A tryptophan on a helix, with a proline and a phenylalanine nearby and several acidic side chains around it, marks this site on an acetyltransferase from Bacteroidota. The binder is an antibody Fv. All structures and effects on binding described here are computed predictions, not measurements.

Target sequence: MEIRSPNNPDEWEAYFQLRFKVLREPWNQAAGSEHLPDDQNAIHVLAIENNQVLGVARMHESSPLQGQVRCVAVDHSQQGKGIGRLIMKYLEQKAKENLWQEIILEARENAVPFYKSLGYQIEKESYLLFGEIQHYTMKKVF

Starting antibody: VH: QITLKESGPTLVKPTQTLTLTCTFSGFSLSTKGSWNSWIRQPPGKALEWLALIRYSGFEFNNPSLKSRLTVTKDTSKNQVVLTMTNMDPVDTATYYCARTVKGEKHYYWGQGTLVTVSS VL: DIQMTQSPSSLSTSVGDRVTITCRASQGNSKSLAWYQQKPGKAPKLLIYETKKLQSGVASRFSGSGSGTDFTFTISSLQPEDVATYFCQQYNHMPLTFGQGTKLEIK

This is the structural model for those sequences.
Amino acid sequence: MEIRSPNNPDEWEAYFQLRFKVLREPWNQAAGSEHLPDDQNAIHVLAIENNQVLGVARMHESSPLQGQVRCVAVDHSQQGKGIGRLIMKYLEQKAKENLWQEIILEARENAVPFYKSLGYQIEKESYLLFGEIQHYTMKKVF
Amino acid sequence: QITLKESGPTLVKPTQTLTLTCTFSGFSLSTKGSWNSWIRQPPGKALEWLALIRYSGFEFNNPSLKSRLTVTKDTSKNQVVLTMTNMDPVDTATYYCARTVKGEKHYYWGQGTLVTVSS
Amino acid sequence: DIQMTQSPSSLSTSVGDRVTITCRASQGNSKSLAWYQQKPGKAPKLLIYETKKLQSGVASRFSGSGSGTDFTFTISSLQPEDVATYFCQQYNHMPLTFGQGTKLEIK
């Protein structure tokens, strides 16, 4: 299994398709909604094995020396295999290489234990997605 | 029935900005899985890939030209637009637009348009 | 960036002959390789993709093979209409890159 940025158009399409499948399709969002306007300037990561993309995420500089992780998606059939942890470790290394001091993210309530296990702490309650899914702003300081 | 046609100026002075439009007919640019490329060929030289744009609007630019290139699409006009700043005589080439599957199968090409950059 | 180097740069041979053109990648390449034909004043035409898959409507005398860094394009029996420049394209890594071309002529 490799953890890295996408290298070619096939990998980029698989990257975006996994983002769509996990984060958009369940809420009936249109094809193409998986693309965010600032994706062009973000750091992107995929977990890949045997030419299959198993997990994806992105990170961007949200304010000076602060990274923000977004769009963490792991293939449902591959959950429980530590793929999310590997992806987050890669992004934390990239943040350190950029001399960023911290990472923030918006975690769904059911993902809070996962991010706590990686050393993230709740900063505040955030938004309620679709009126149903509570989110929390979480942060890790280096 | 599917056609691609490049349009824009054929003569540009050094330092000017080039804008080329590729107009598609016979299909929609919003089709899932639809990708488009801009590719150029200097006289007597190899093809050079400039940019690739995914149907969502995500673009991939040749890093050697990244600061000079912008590719956009207008699905309502069925057009893909290349903008290239600070033109130089070395940018003289035939510019092609093409329809592709993820940059691997450039199976529909425009006829190409020669752009000459000189004083 | 992956450089694609073709050999030979030009080739002159007879109708009916077997033609072989090679393309070498500067780094290992998967099956993500295409071959194009370009006649003077015309846009390129896709012949082969994924190293060996023939594009729809392309004659069976054209074929491709290879792996790693070395790829081969073959015309089993040259026809008069095959006079053109042939070149490879890799799409395994960004940026997409093309070989410099092989000019094929008939004696």

Numbering is sequential along each chain. Each design modifies the best so far, called the parent.

## Design 1

What follows from heavy-chain Ser56→Tyr and light-chain Met94→Thr? The modelled interface holds about steady, and the parent stays. Tyr56 still lies against target His35 but loses serine's backbone hydrogen bond there and its contact with target Gly32. Thr94 keeps the backbone bond to target Asn7 but leaves Asn8 and Pro9. New contacts, including heavy-chain Trp35 against target Trp12, may compensate.

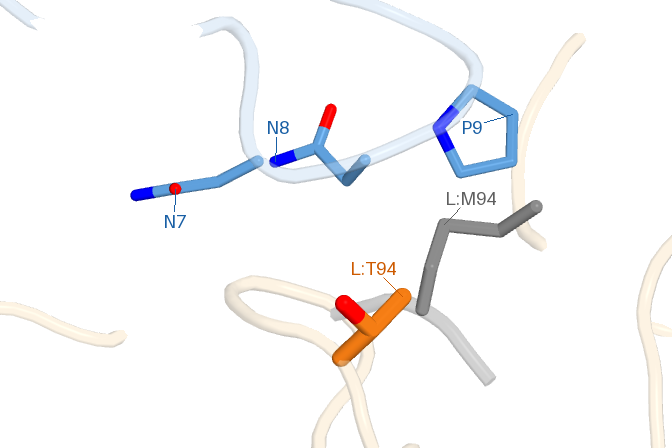
Light-chain Met94→Thr beside target Asn7, Asn8 and Pro9, with the old side chain gray, the new orange and the target blue. Each close-up shows one of several predicted models, with close polar atoms joined by dashes; the description keeps to bonds found in a majority of the models.

## Design 2

How do heavy-chain Tyr55→Lys and light-chain Asn92→Ser fare? The modelled interface deteriorates, so neither is kept. Tyr55 hydrogen-bonds to target Glu13 and Gln17, whereas lysine finds no lasting partner. Ser92 preserves the backbone bond to target Asn8, making the lost tyrosine the likelier cause.

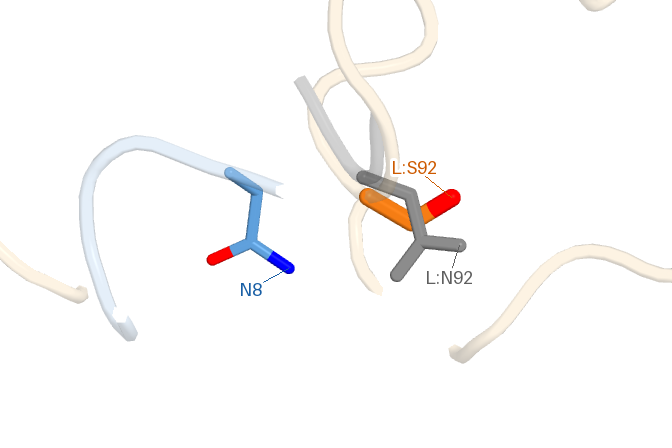
Light-chain Asn92→Ser beside target Asn8.

## Design 3

What about heavy-chain Ser34→Gly with light-chain Ser32→Lys? The modelled interface improves, and this becomes the parent. Neither serine steadily touches the target, nor does the glycine, but Lys32 reaches target Asn8 and forms a salt bridge with Asp10. Positive charge plausibly suits this acidic spot, though glycine may also help by letting its loop adjust.

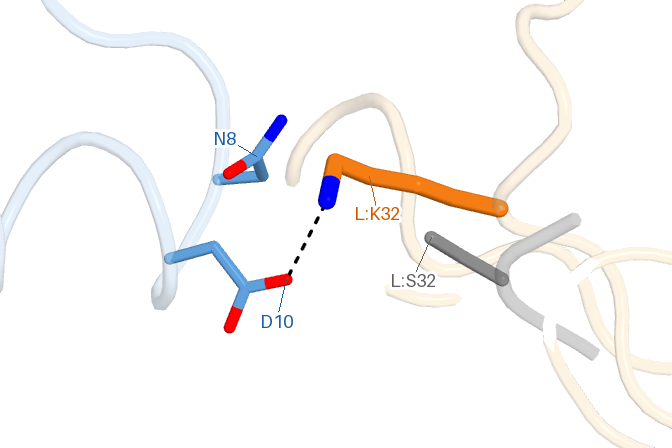
Light-chain Ser32→Lys beside target Asn8 and Asp10.

## Design 4

What do heavy-chain Tyr55→Arg and Ser56→Asp do? The modelled interface deteriorates sharply, and both are dropped. In this parent, Tyr55 hydrogen-bonds to target Glu34 and the Gly32 backbone; arginine only grazes that loop. Asp56 retains serine's contacts with target His35 but brings negative charge near target Glu34, probably adding repulsion.

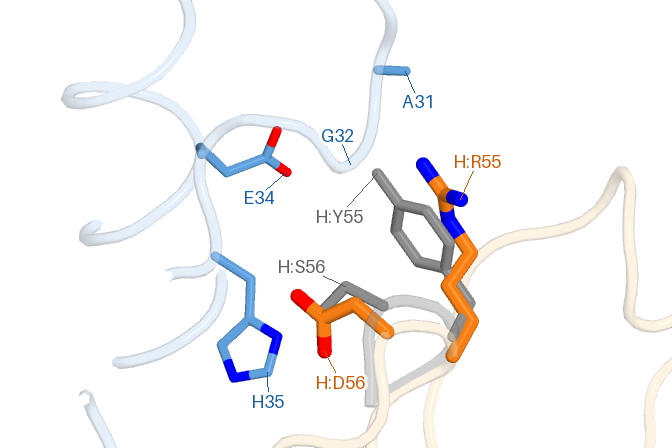
Heavy-chain Tyr55→Arg and Ser56→Asp beside target Ala31, Gly32, Glu34 and His35.

## Design 5

What happens with heavy-chain Leu52→Tyr and Arg54→Lys plus light-chain His93→Gln? The modelled interface deteriorates greatly, and the parent stands. In the parent, Leu52 rests on target Pro9, Arg54 forms salt bridges with target Glu13 and Glu34, and His93 meets target Asn7. The variant cannot be placed reliably on the target, so its contacts cannot explain the result.

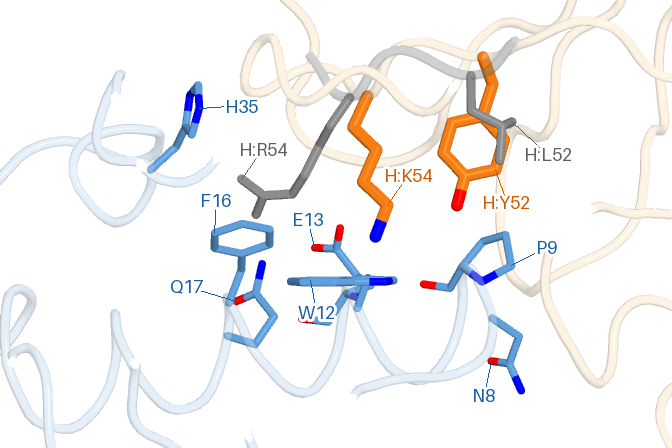
Heavy-chain Leu52→Tyr and Arg54→Lys, laid onto the parent's pose, near target Pro9, Trp12, Glu13 and Phe16.

## Design 6

How do heavy-chain Arg54→Phe and Ser56→Asn combine with light-chain Met94→Phe? The modelled interface improves, and all three carry forward. Phe54 trades arginine's salt bridges for packing against target Pro9 and Trp12. Phe94 keeps methionine's contacts and also reaches target Trp12. Asn56 hydrogen-bonds to target Glu34 and fits against Phe16, Gly32 and His35. Covering the nonpolar patch may outweigh the lost charge pairs, but no single change can be credited.

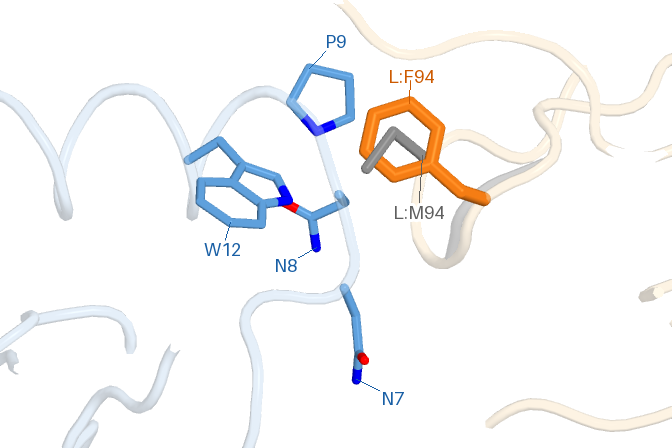
Light-chain Met94→Phe beside target Asn7, Asn8, Pro9 and Trp12.

## Design 7

What comes of heavy-chain Lys102→Tyr with light-chain Lys32→Tyr and Phe94→Lys? The modelled interface is about unchanged, so the parent remains. Lys94 gives up most of phenylalanine's contacts, and Tyr32 replaces the salt bridge to target Asp10 with packing. Tyr102 settles against target Glu13, which lysine only brushes, perhaps offsetting those losses.

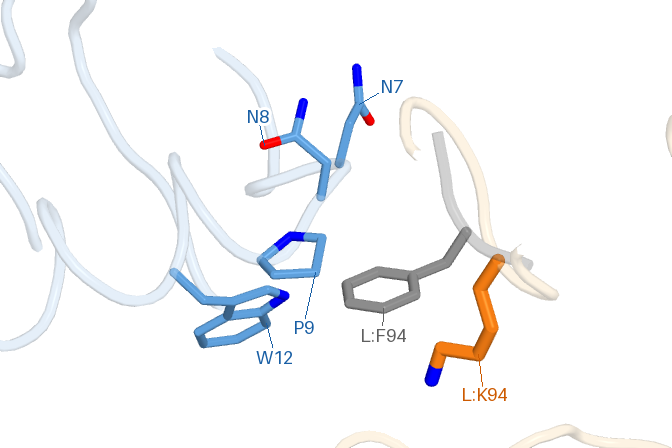
Light-chain Phe94→Lys beside target Asn7, Asn8, Pro9 and Trp12.

## Design 8

Where do heavy-chain Asn56→Thr and Lys105→Tyr lead? The modelled interface deteriorates, and neither is retained. Thr56 gains a backbone bond to target His35 but lacks asparagine's hydrogen bond to target Glu34. Tyr105 loses lysine's salt bridge to target Asp10 and finds no steady replacement. Either lost polar contact could matter.

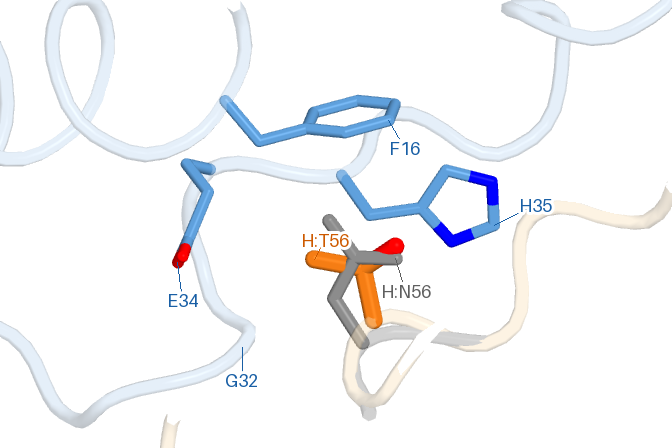
Heavy-chain Asn56→Thr beside target Phe16, Gly32, Glu34 and His35.

## Design 9

What results from heavy-chain Gly34→Tyr and Phe58→Met with light-chain Phe94→Leu? The modelled interface deteriorates markedly, and all are discarded. Tyr34 loses glycine's backbone bond to target Glu13, and Met58 no longer reaches target His35. Leu94 keeps its backbone bond to target Asn7 but none of the ring's packing. The cost may be spread across these losses.

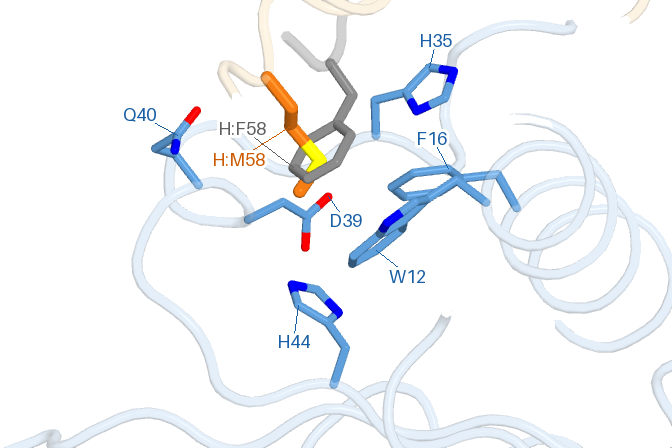
Heavy-chain Phe58→Met beside target Trp12, Phe16, His35, Asp39 and Gln40.

## Design 10

How do heavy-chain Phe54→Trp and Asn56→Leu fare with light-chain Phe94→Trp? The modelled interface deteriorates steeply, leaving the parent in place. Trp54 shifts from target Pro9 toward Glu13 and Phe16, while Trp94 loses target Trp12. Leucine's side chain cannot hydrogen-bond to target Glu34 and touches only His35. The larger rings may fit poorly, though their effect is not separated from leucine's.

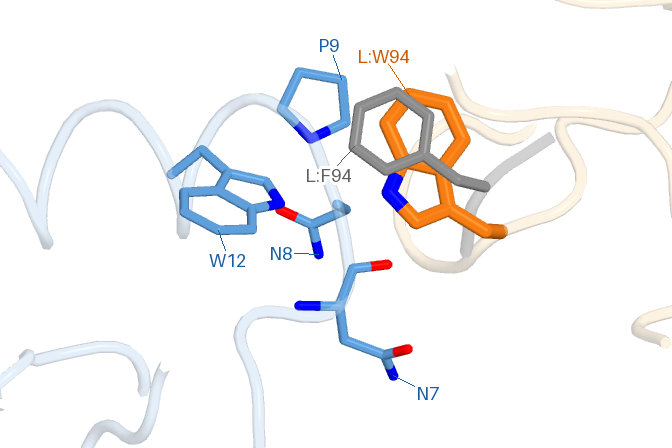
Light-chain Phe94→Trp beside target Asn7, Asn8, Pro9 and Trp12.

## Design 11

What do light-chain Tyr91→His and Asn92→Ile bring? The modelled interface stays much the same, and the parent is kept. Either residue at 91 only skims the target. Position 92 bonds to target Asn8 through the backbone both before and after, which may explain its tolerance.

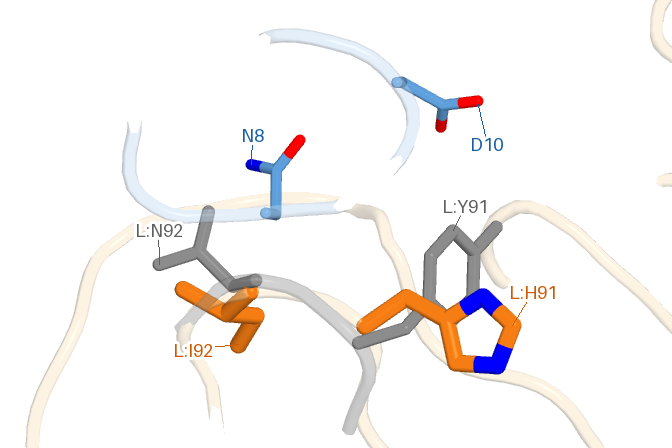
Light-chain Tyr91→His and Asn92→Ile beside target Asn8 and Asp10.

## Design 12

What is the effect of heavy-chain Asn56→Tyr and Phe58→Thr? The modelled interface deteriorates severely, and both are rejected. Phe58 spans target Trp12, Phe16, His35, Asp39 and Gln40, whereas the small threonine scarcely reaches Gln40. Tyr56 loses the hydrogen bond to target Glu34. Removing the ring at 58 probably leaves a gap, though both changes may contribute.

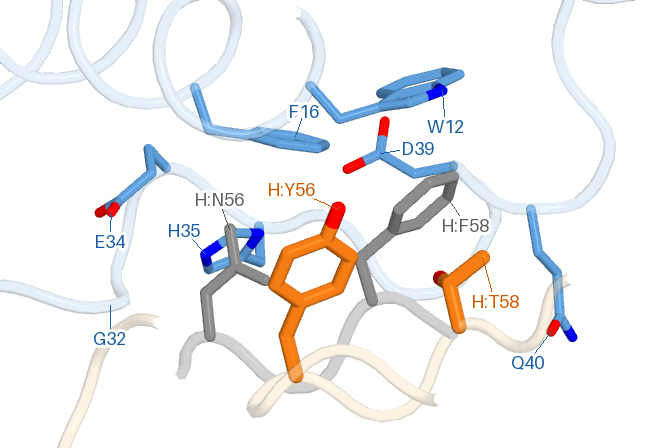
Heavy-chain Asn56→Tyr and Phe58→Thr beside target Trp12, Phe16, Glu34, His35 and Gln40.

## Design 13

What about light-chain Lys32→Leu and Tyr91→Phe? The modelled interface remains comparable, so the parent continues. Position 91 stays marginal, while Leu32 loses the salt bridge to target Asp10. That bridge appears dispensable here, perhaps because heavy-chain Lys105 also pairs with the same aspartate.

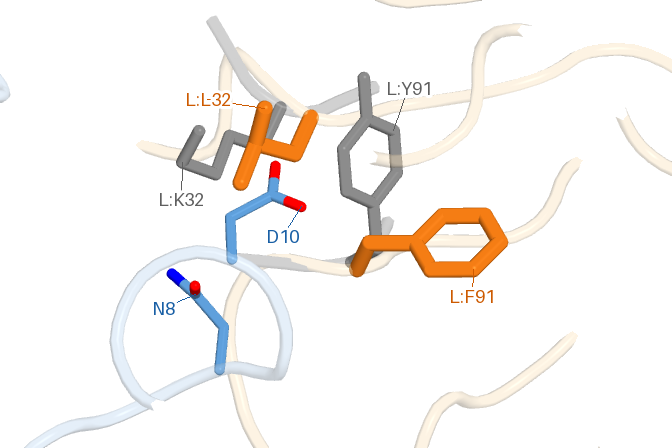
Light-chain Lys32→Leu and Tyr91→Phe beside target Asn8 and Asp10.

## Design 14

How do heavy-chain Gly33→Ile and Leu52→Phe play out? The modelled interface deteriorates, and neither carries forward. Ile33, like glycine, hardly meets the target, and Phe52 rests on target Pro9 as leucine does. Heavy-chain Tyr55 loses its packing against target Ala31, but the contacts offer no clear explanation.

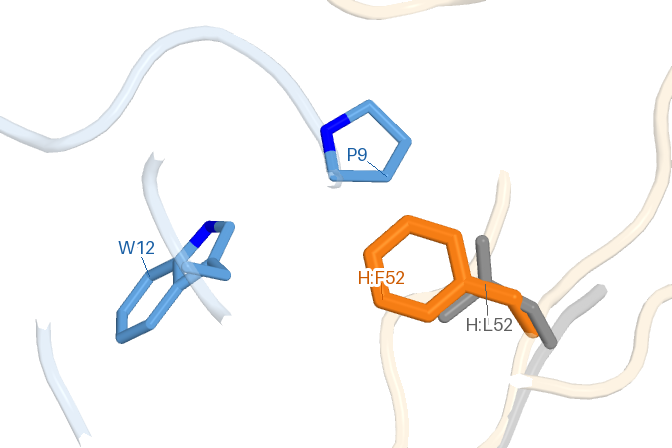
Heavy-chain Leu52→Phe beside target Pro9 and Trp12.

## Design 15

What follows from heavy-chain Asn56→Tyr and Glu59→Ile with light-chain Tyr91→Asp? The modelled interface deteriorates, and the parent holds. Tyr56 again loses target Gly32 and the bond to Glu34, while Asp91 puts negative charge near target Asp10. These costs seem to outweigh a backbone hydrogen bond from Ile59 to target Gln40.

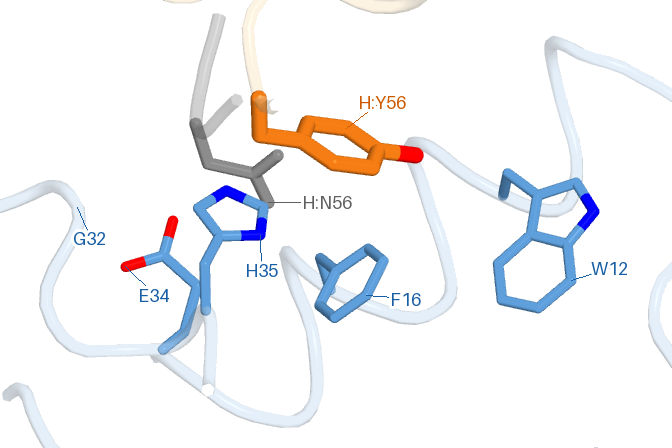
Heavy-chain Asn56→Tyr beside target Phe16, Gly32, Glu34 and His35.

## Design 16

What happens with heavy-chain Phe60→Met and light-chain Gln55→Tyr? The modelled interface improves, and both are kept. Either side chain at 60 only brushes target Trp12, and light-chain position 55 has no stable target contact before or after. The contacts do not explain this gain.

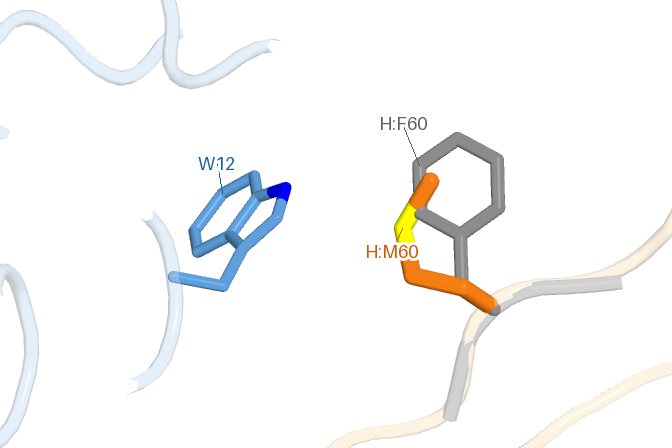
Heavy-chain Phe60→Met beside target Trp12.

## What the predictions favor

Design 16 is the best overall, with a confidently modelled interface that is far better than the starting one. It carries heavy-chain Ser34→Gly, Arg54→Phe, Ser56→Asn and Phe60→Met, and light-chain Ser32→Lys, Gln55→Tyr and Met94→Phe.

Final antibody: VH: QITLKESGPTLVKPTQTLTLTCTFSGFSLSTKGGWNSWIRQPPGKALEWLALIFYNGFEMNNPSLKSRLTVTKDTSKNQVVLTMTNMDPVDTATYYCARTVKGEKHYYWGQGTLVTVSS VL: DIQMTQSPSSLSTSVGDRVTITCRASQGNSKKLAWYQQKPGKAPKLLIYETKKLYSGVASRFSGSGSGTDFTFTISSLQPEDVATYFCQQYNHFPLTFGQGTKLEIK

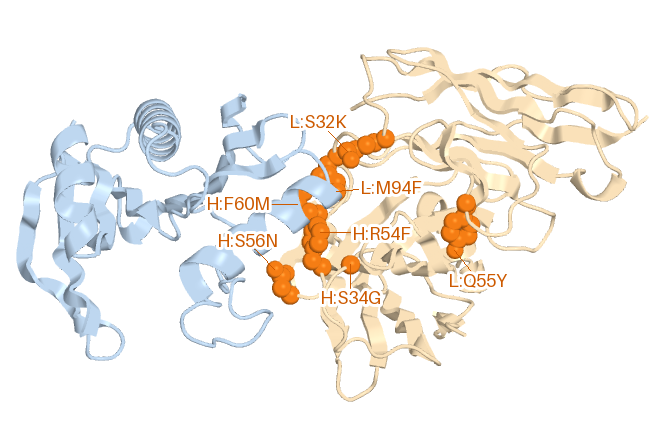
The final complex, with the target pale blue, the antibody pale orange and side chains that differ from the start as orange spheres.

Because every design combines changes, preferences at single positions are inferences. The predictions favor nonpolar cover over target Pro9, Trp12 and Phe16, supplied by heavy-chain Leu52, Phe54 and Phe58. Light-chain Phe94 adds to it, although lysine there is tolerated in one combination.

Around that patch they favor hydrogen bonds: heavy-chain Tyr55 and Asn56 to the target loop from Ala31 to Glu34, and the backbone of heavy-chain Gly34 to target Glu13. Positive charge suits target Asp10, which pairs with heavy-chain Lys105 and the more replaceable light-chain Lys32.

The predictions argue against acidic side chains near target Asp10 or Glu34, basic replacements for heavy-chain Tyr55, aromatic rings at heavy-chain 52, tryptophans at heavy-chain 54 and light-chain 94, and giving up either heavy-chain Asn56 or the ring of heavy-chain Phe58.